Student: The target is a DUF192 domain-containing protein from a Candidatus Woesearchaeota archaeon: MAMKNITRKSKLAECAVMCTSPLQKARGLIFRRRIKDEAYLFIFEKEAYVPLHMLFVFFPIDVLYLDGRKKVVEMKECFAPFAFYQPQKKARYVIELPAGTVKISRTRIGDAISF

The starting design is a 69-residue minibinder: DERMRRVMAKLLQIAQDAQRNYPDNPEINRLARELIRLVRYYLEHGDEGILEEIAETFIQLMAAIMESQ

Predicted complex (target, then binder):
Amino acid sequence: MAMKNITRKSKLAECAVMCTSPLQKARGLIFRRRIKDEAYLFIFEKEAYVPLHMLFVFFPIDVLYLDGRKKVVEMKECFAPFAFYQPQKKARYVIELPAGTVKISRTRIGDAISF
Amino acid sequence: DERMRRVMAKLLQIAQDAQRNYPDNPEINRLARELIRLVRYYLEHGDEGILEEIAETFIQLMAAIMESQ
Repeated sequence: MAMKNITRKSKLAECAVMCTSPLQKARGLIFRRRIKDEAYLFIFEKEAYVPLHMLFVFFPIDVLYLDGRKKVVEMKECFAPFAFYQPQKKARYVIELPAGTVKISRTRIGDAISF
Repeated sequence: DERMRRVMAKLLQIAQDAQRNYPDNPEINRLARELIRLVRYYLEHGDEGILEEIAETFIQLMAAIMESQ
């Protein structure tokens, strides 16, 4: 199922890789070469602060943090390899995208995302 | 190199924090000890051949922590 920005009427990805289990979330993008037309979607049972790391991830990504209404509450563009990020907002969903996707899709805080 | 040394230092911190925060969880403690041993071996010998084992052990540790919550 494609991932779209409803507010901007733009596409974020052709499909989503669902990361719901602890193992899927822990593995994420570790040792992947690069993502192209895929999103990695992390689904949490309740809103929480979700710190991220790029240990063993060797390419930059864009990150969206969504609340329970699937609205963008925080973004991290061009999240670098080996970096850490502590979000300022709680999220119910975290979306990892190819770097540059936020800019191309014109995604902004408050936009509604479908998946 | 310098990036990889920083990664290894962070992995040690994560493993040691896991031991302190989950002292009664045998799987977390086993994985944390294993990760510490592998990271220290890497730092001592520079053996890039164990990086995949380090990453897999880290993945298993993080998953075990998530399951404990």

Where do they meet?

Tutor: At a largely hydrophobic site. The target offers Pro22, Leu23, Lys25, Ala26 and Arg27 from a helical stretch, and Ile30, Phe31, His53, Leu55, Phe56, Phe82 and Phe84 from loops. The binder lays helices 1 and 3 across them. Every structure and binding outcome here is a prediction from a modelled interface, not a measurement. Each variant is built on and compared with the template, the best design so far.

Student: What does Ala63Ile do in helix 3?

Tutor: It comes out behind in the prediction. Ala63 rests against target Pro22 and Leu23, and with isoleucine no reliable bound arrangement emerges. The larger side chain may not fit.

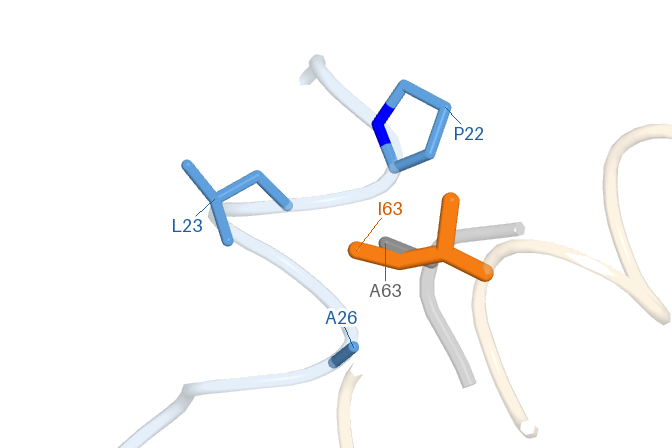
Ala63Ile beside target Pro22, Leu23 and Ala26, with the old side chain gray, the new one orange and target residues blue. In every panel, a dashed line is a polar contact in that particular model; the description keeps to bonds found in a majority of the models.

Student: And Lys10Val, in helix 1?

Tutor: The prediction puts it about level, so lysine stays. Valine keeps the contact with target Phe84 and adds Leu55, without evident benefit.

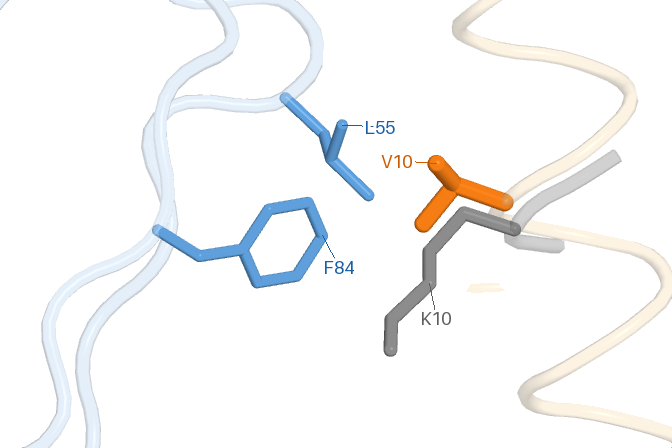
Lys10Val with target Leu55 and Phe84.

Student: What about Val7Thr, one turn earlier?

Tutor: It comes out ahead in the prediction and becomes the template. Valine touches target Leu55, Phe56 and Phe82, while threonine, similar in shape but carrying a hydroxyl, keeps only the phenylalanines. The contacts don't explain the gain.

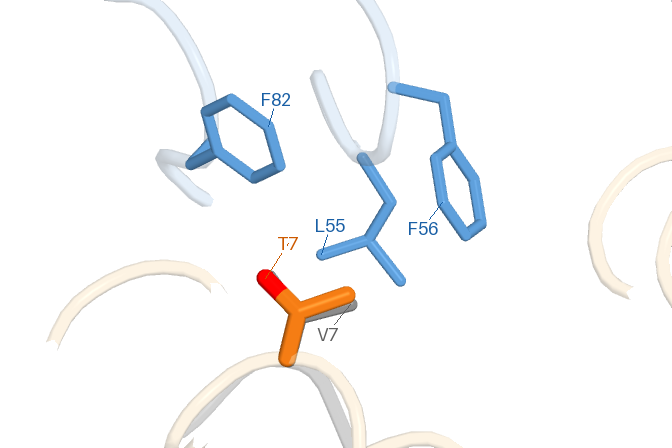
Val7Thr with target Leu55, Phe56 and Phe82.

Student: How does Glu67Ile fare, near the end of helix 3?

Tutor: The prediction places it ahead, and Ile67 is carried forward. Both side chains meet target Pro22, whose nonpolar ring probably suits a hydrocarbon neighbour better than a charged one.

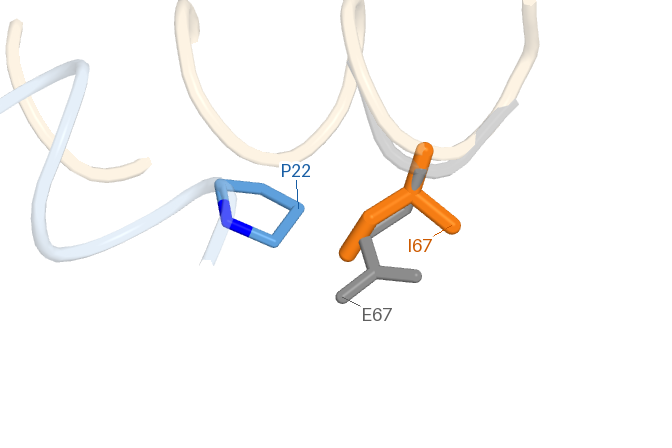
Glu67Ile beside target Pro22.

Student: And Met66Tyr, next door?

Tutor: That falls far behind in the prediction. Methionine lies against target Pro22, Lys25 and Ala26, and tyrosine loses Ala26. A rigid ring may be unable to follow the surface as the flexible chain does.

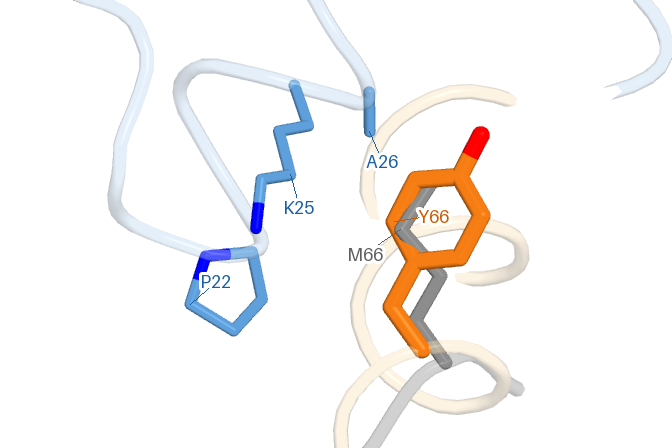
Met66Tyr with target Pro22, Lys25 and Ala26.

Student: What happens with Leu11Tyr in helix 1?

Tutor: In the prediction it comes out far behind. Leucine sits against target Phe56, whereas the tyrosine variant cannot be placed on the target with confidence. Its bulk or its hydroxyl may be hard to accommodate.

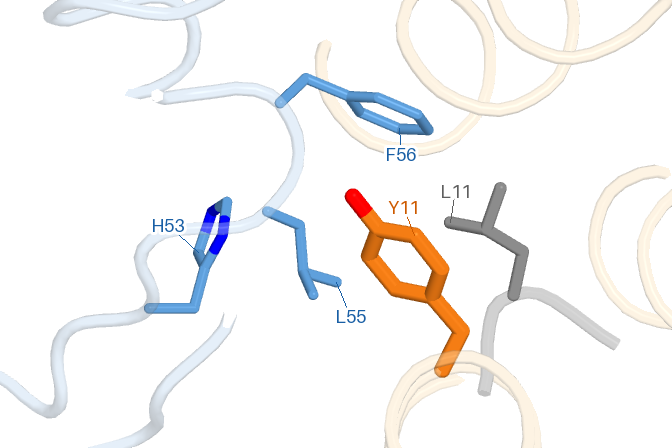
Leu11Tyr near target His53, Leu55 and Phe56.

Student: What about Lys10Tyr?

Tutor: This variant comes out ahead in the prediction and becomes the template. Tyrosine retains target Phe84 and reaches Leu55. Meanwhile, binder Thr7 regains target Leu55, and binder Phe58 loses target Phe56. Valine at position 10 reaches the same partners without a gain, so the broad aromatic surface may be what counts.

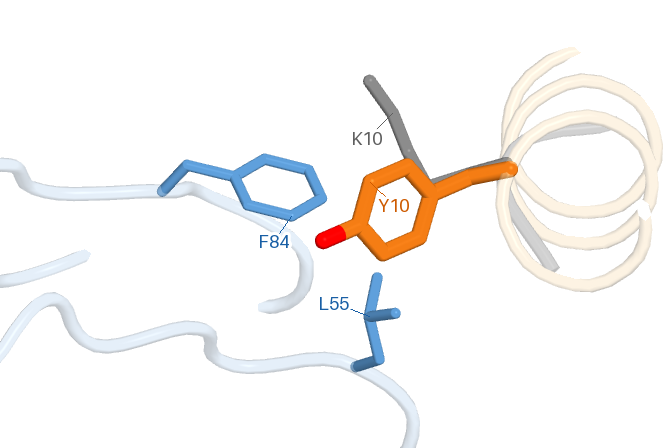
Lys10Tyr with target Leu55 and Phe84.

Student: Does Leu51Ile in helix 3 change anything?

Tutor: It lands behind in the prediction. Leucine only grazes target Phe31 and Phe56, while isoleucine settles against Phe56, so the contacts give no clear reason. Branching near the backbone may suit the helix less well.

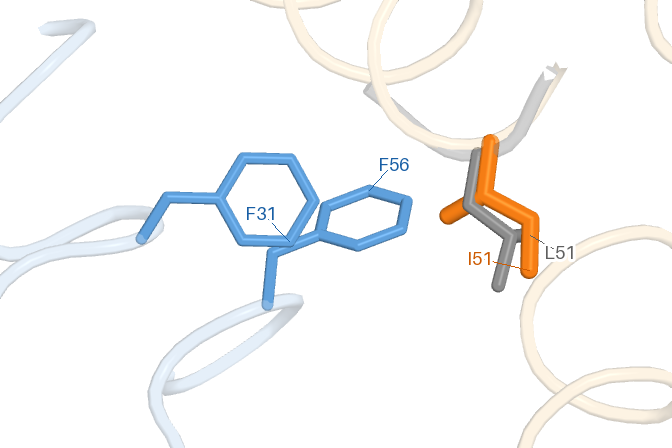
Leu51Ile with target Phe31 and Phe56.

Student: And Arg3Ile, early in helix 1?

Tutor: It is roughly even in the prediction, leaving the template unchanged. Either side chain leans on target Phe82, suggesting that this contact needs no charge.

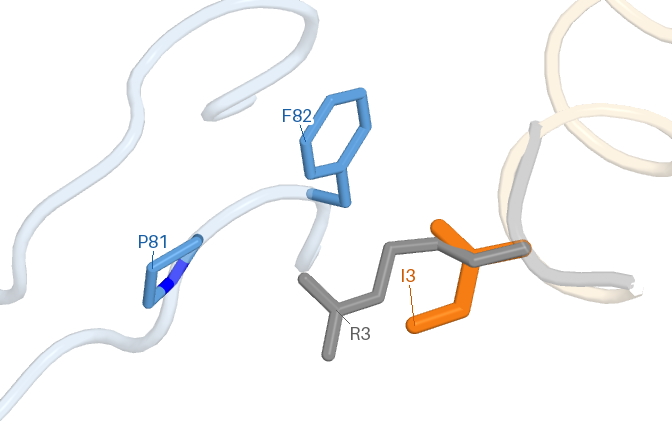
Arg3Ile near target Pro81 and Phe82.

Student: What does Met62Ser do in helix 3?

Tutor: It moves ahead in the prediction, and Ser62 is kept. Both residues merely brush target Ala26, and binder Phe58 loses its contact with target Ile30. Neither observation accounts for the improvement.

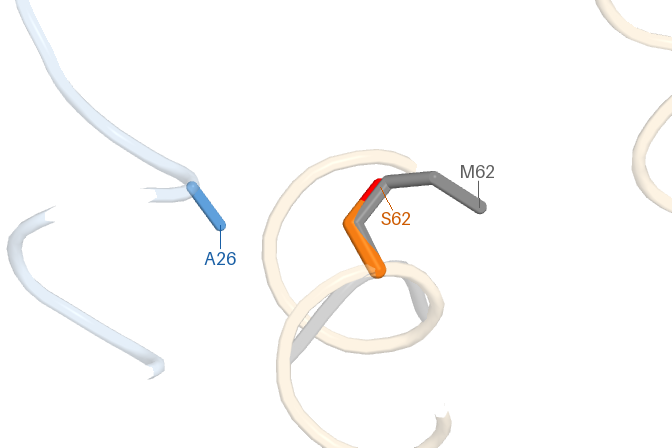
Met62Ser beside target Ala26.

Student: How does Leu51Ile do on this template?

Tutor: Again it comes out behind in the prediction. As before, glancing contacts with target Phe31 and Phe56 give way to closer packing on Phe56. A closer contact need not mean a better design.

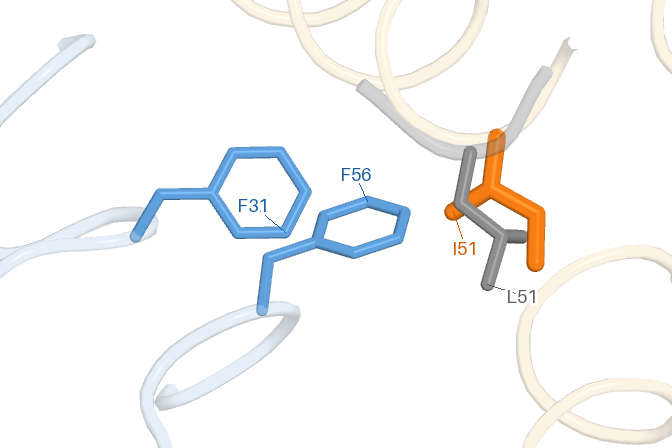
Leu51Ile beside target Phe31 and Phe56.

Student: What about Arg3Val + Glu52Arg?

Tutor: Together they come out ahead in the prediction, and both enter the template. Position 3 still meets target Phe82, and position 52, in helix 3, still meets target Phe31. Valine offers a nonpolar surface, and arginine can lie favorably over an aromatic ring, but neither substitution appears alone, so neither can take the credit.

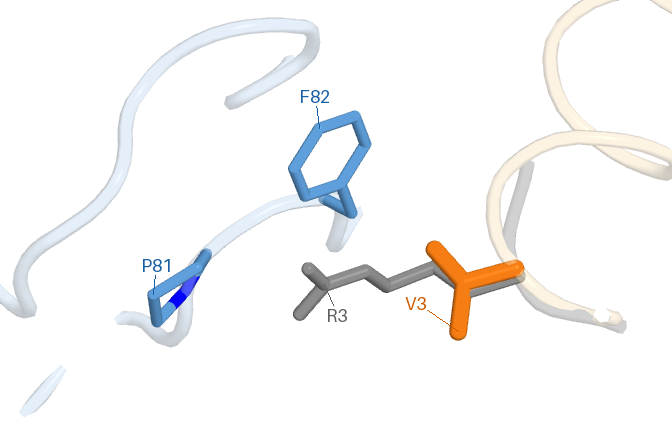
Arg3Val near target Pro81 and Phe82.

Student: And Tyr10Ala + Glu56Lys?

Tutor: The prediction leaves that pair far behind. Alanine keeps target Phe84 but loses Leu55. In helix 3, Glu56 forms a salt bridge with target Arg27, whereas lysine finds no lasting partner and may be repelled. Binder Thr7 picks up target Phe82 and binder Phe58 recovers target Ile30, without making up the difference. Either substitution, or both, could be responsible.

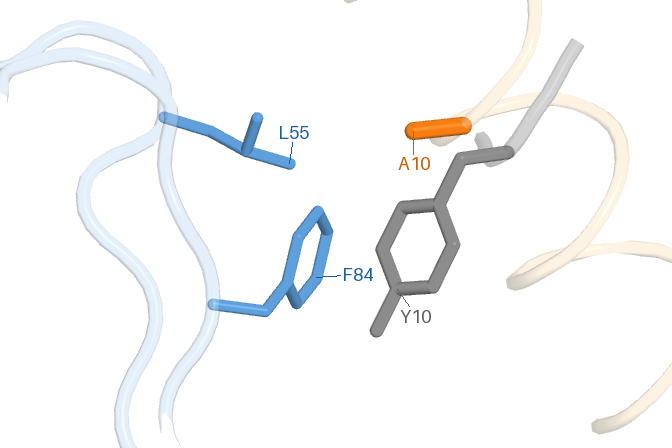
Tyr10Ala with target Leu55 and Phe84.

Student: How about Ala55Trp in helix 3?

Tutor: It ends up far behind in the prediction. Alanine nestles against target Phe31 and Phe56, and tryptophan yields no dependable model of the complex. There is probably no room for so large a ring system.

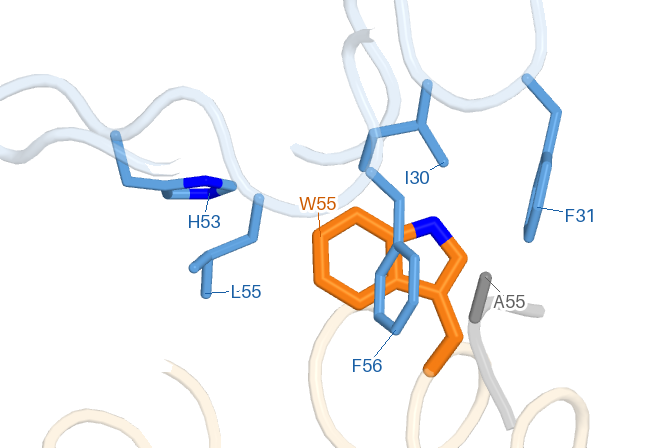
Ala55Trp among target Ile30, Phe31, His53, Leu55 and Phe56.

Student: What comes of Ala63Val + Met66Leu?

Tutor: This variant comes out behind in the prediction. Valine preserves alanine's contacts with target Pro22 and Leu23, but leucine gives up target Lys25 and Ala26 and only skims Pro22. Binder Ile67 also loses target Pro22, although binder Thr7 gains target Phe82. The end of helix 3 seems to fit less snugly, but the two substitutions' effects cannot be separated.

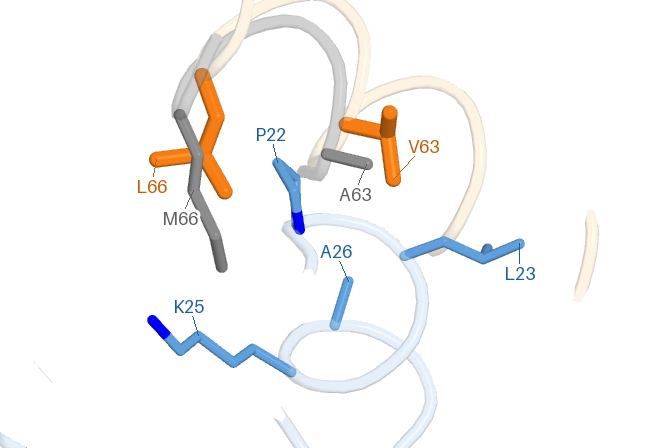
Ala63Val + Met66Leu with target Pro22, Leu23, Lys25 and Ala26.

Student: And Gln60Glu, in the same helix?

Tutor: It runs about level in the prediction, so glutamine stays. Gln60 hardly reaches target Leu23 and Arg27, and glutamate makes no persistent contact, despite the nearby positive charge.

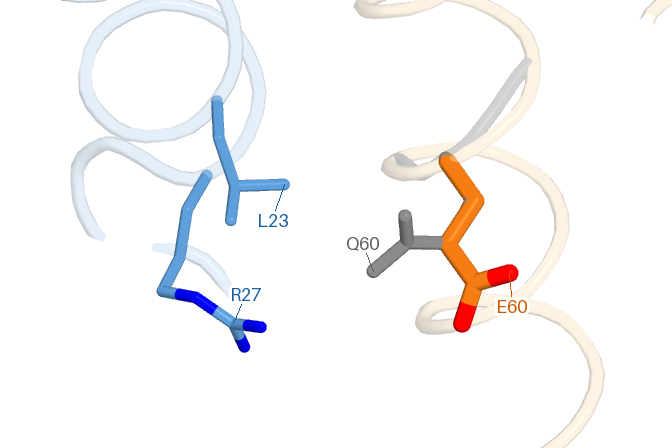
Gln60Glu near target Leu23 and Arg27.

Student: Which design is best overall?

Tutor: The one carrying Arg3Val + Val7Thr + Lys10Tyr + Glu52Arg + Met62Ser + Glu67Ile, which comes out far ahead of the start in the prediction and has a confidently modelled interface. Its sequence is: DEVMRRTMAYLLQIAQDAQRNYPDNPEINRLARELIRLVRYYLEHGDEGILREIAETFIQLSAAIMISQ

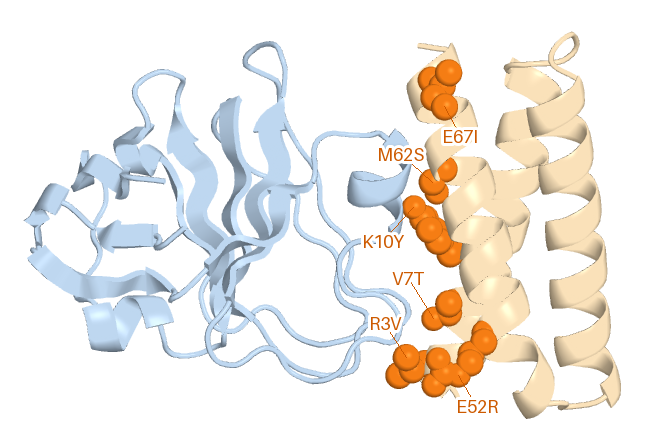
The final complex, with the target pale blue, the binder pale orange and side chains that differ from the start as orange spheres.

Student: So what does this target want from a binder?

Tutor: The predictions favor closely fitted, mostly nonpolar packing. On binder helix 1, Val3 and Met4 cover target Phe82. The preferred residues further along are a compact threonine at 7 against target Leu55 and Phe56, an aromatic tyrosine at 10 against target Leu55 and Phe84, and leucine at 11 against target Phe56.

On helix 3, they favor small alanines at 55 and 63, a flexible methionine at 66 and a hydrophobic isoleucine at 67 beside target Pro22. Serine is preferred to methionine at 62, for unclear reasons. Arg52 against target Phe31 and an acidic Glu56 facing target Arg27 look worth keeping, though that evidence comes from paired substitutions. Binder Ile54, Phe58 and Ile59 supply further hydrophobic packing, but no variant tests them.

The predictions argue against bulky residues at binder positions 55 and 63, tyrosine at 11 or 66, isoleucine at 51, and removing the ring at 10 while reversing the charge at 56.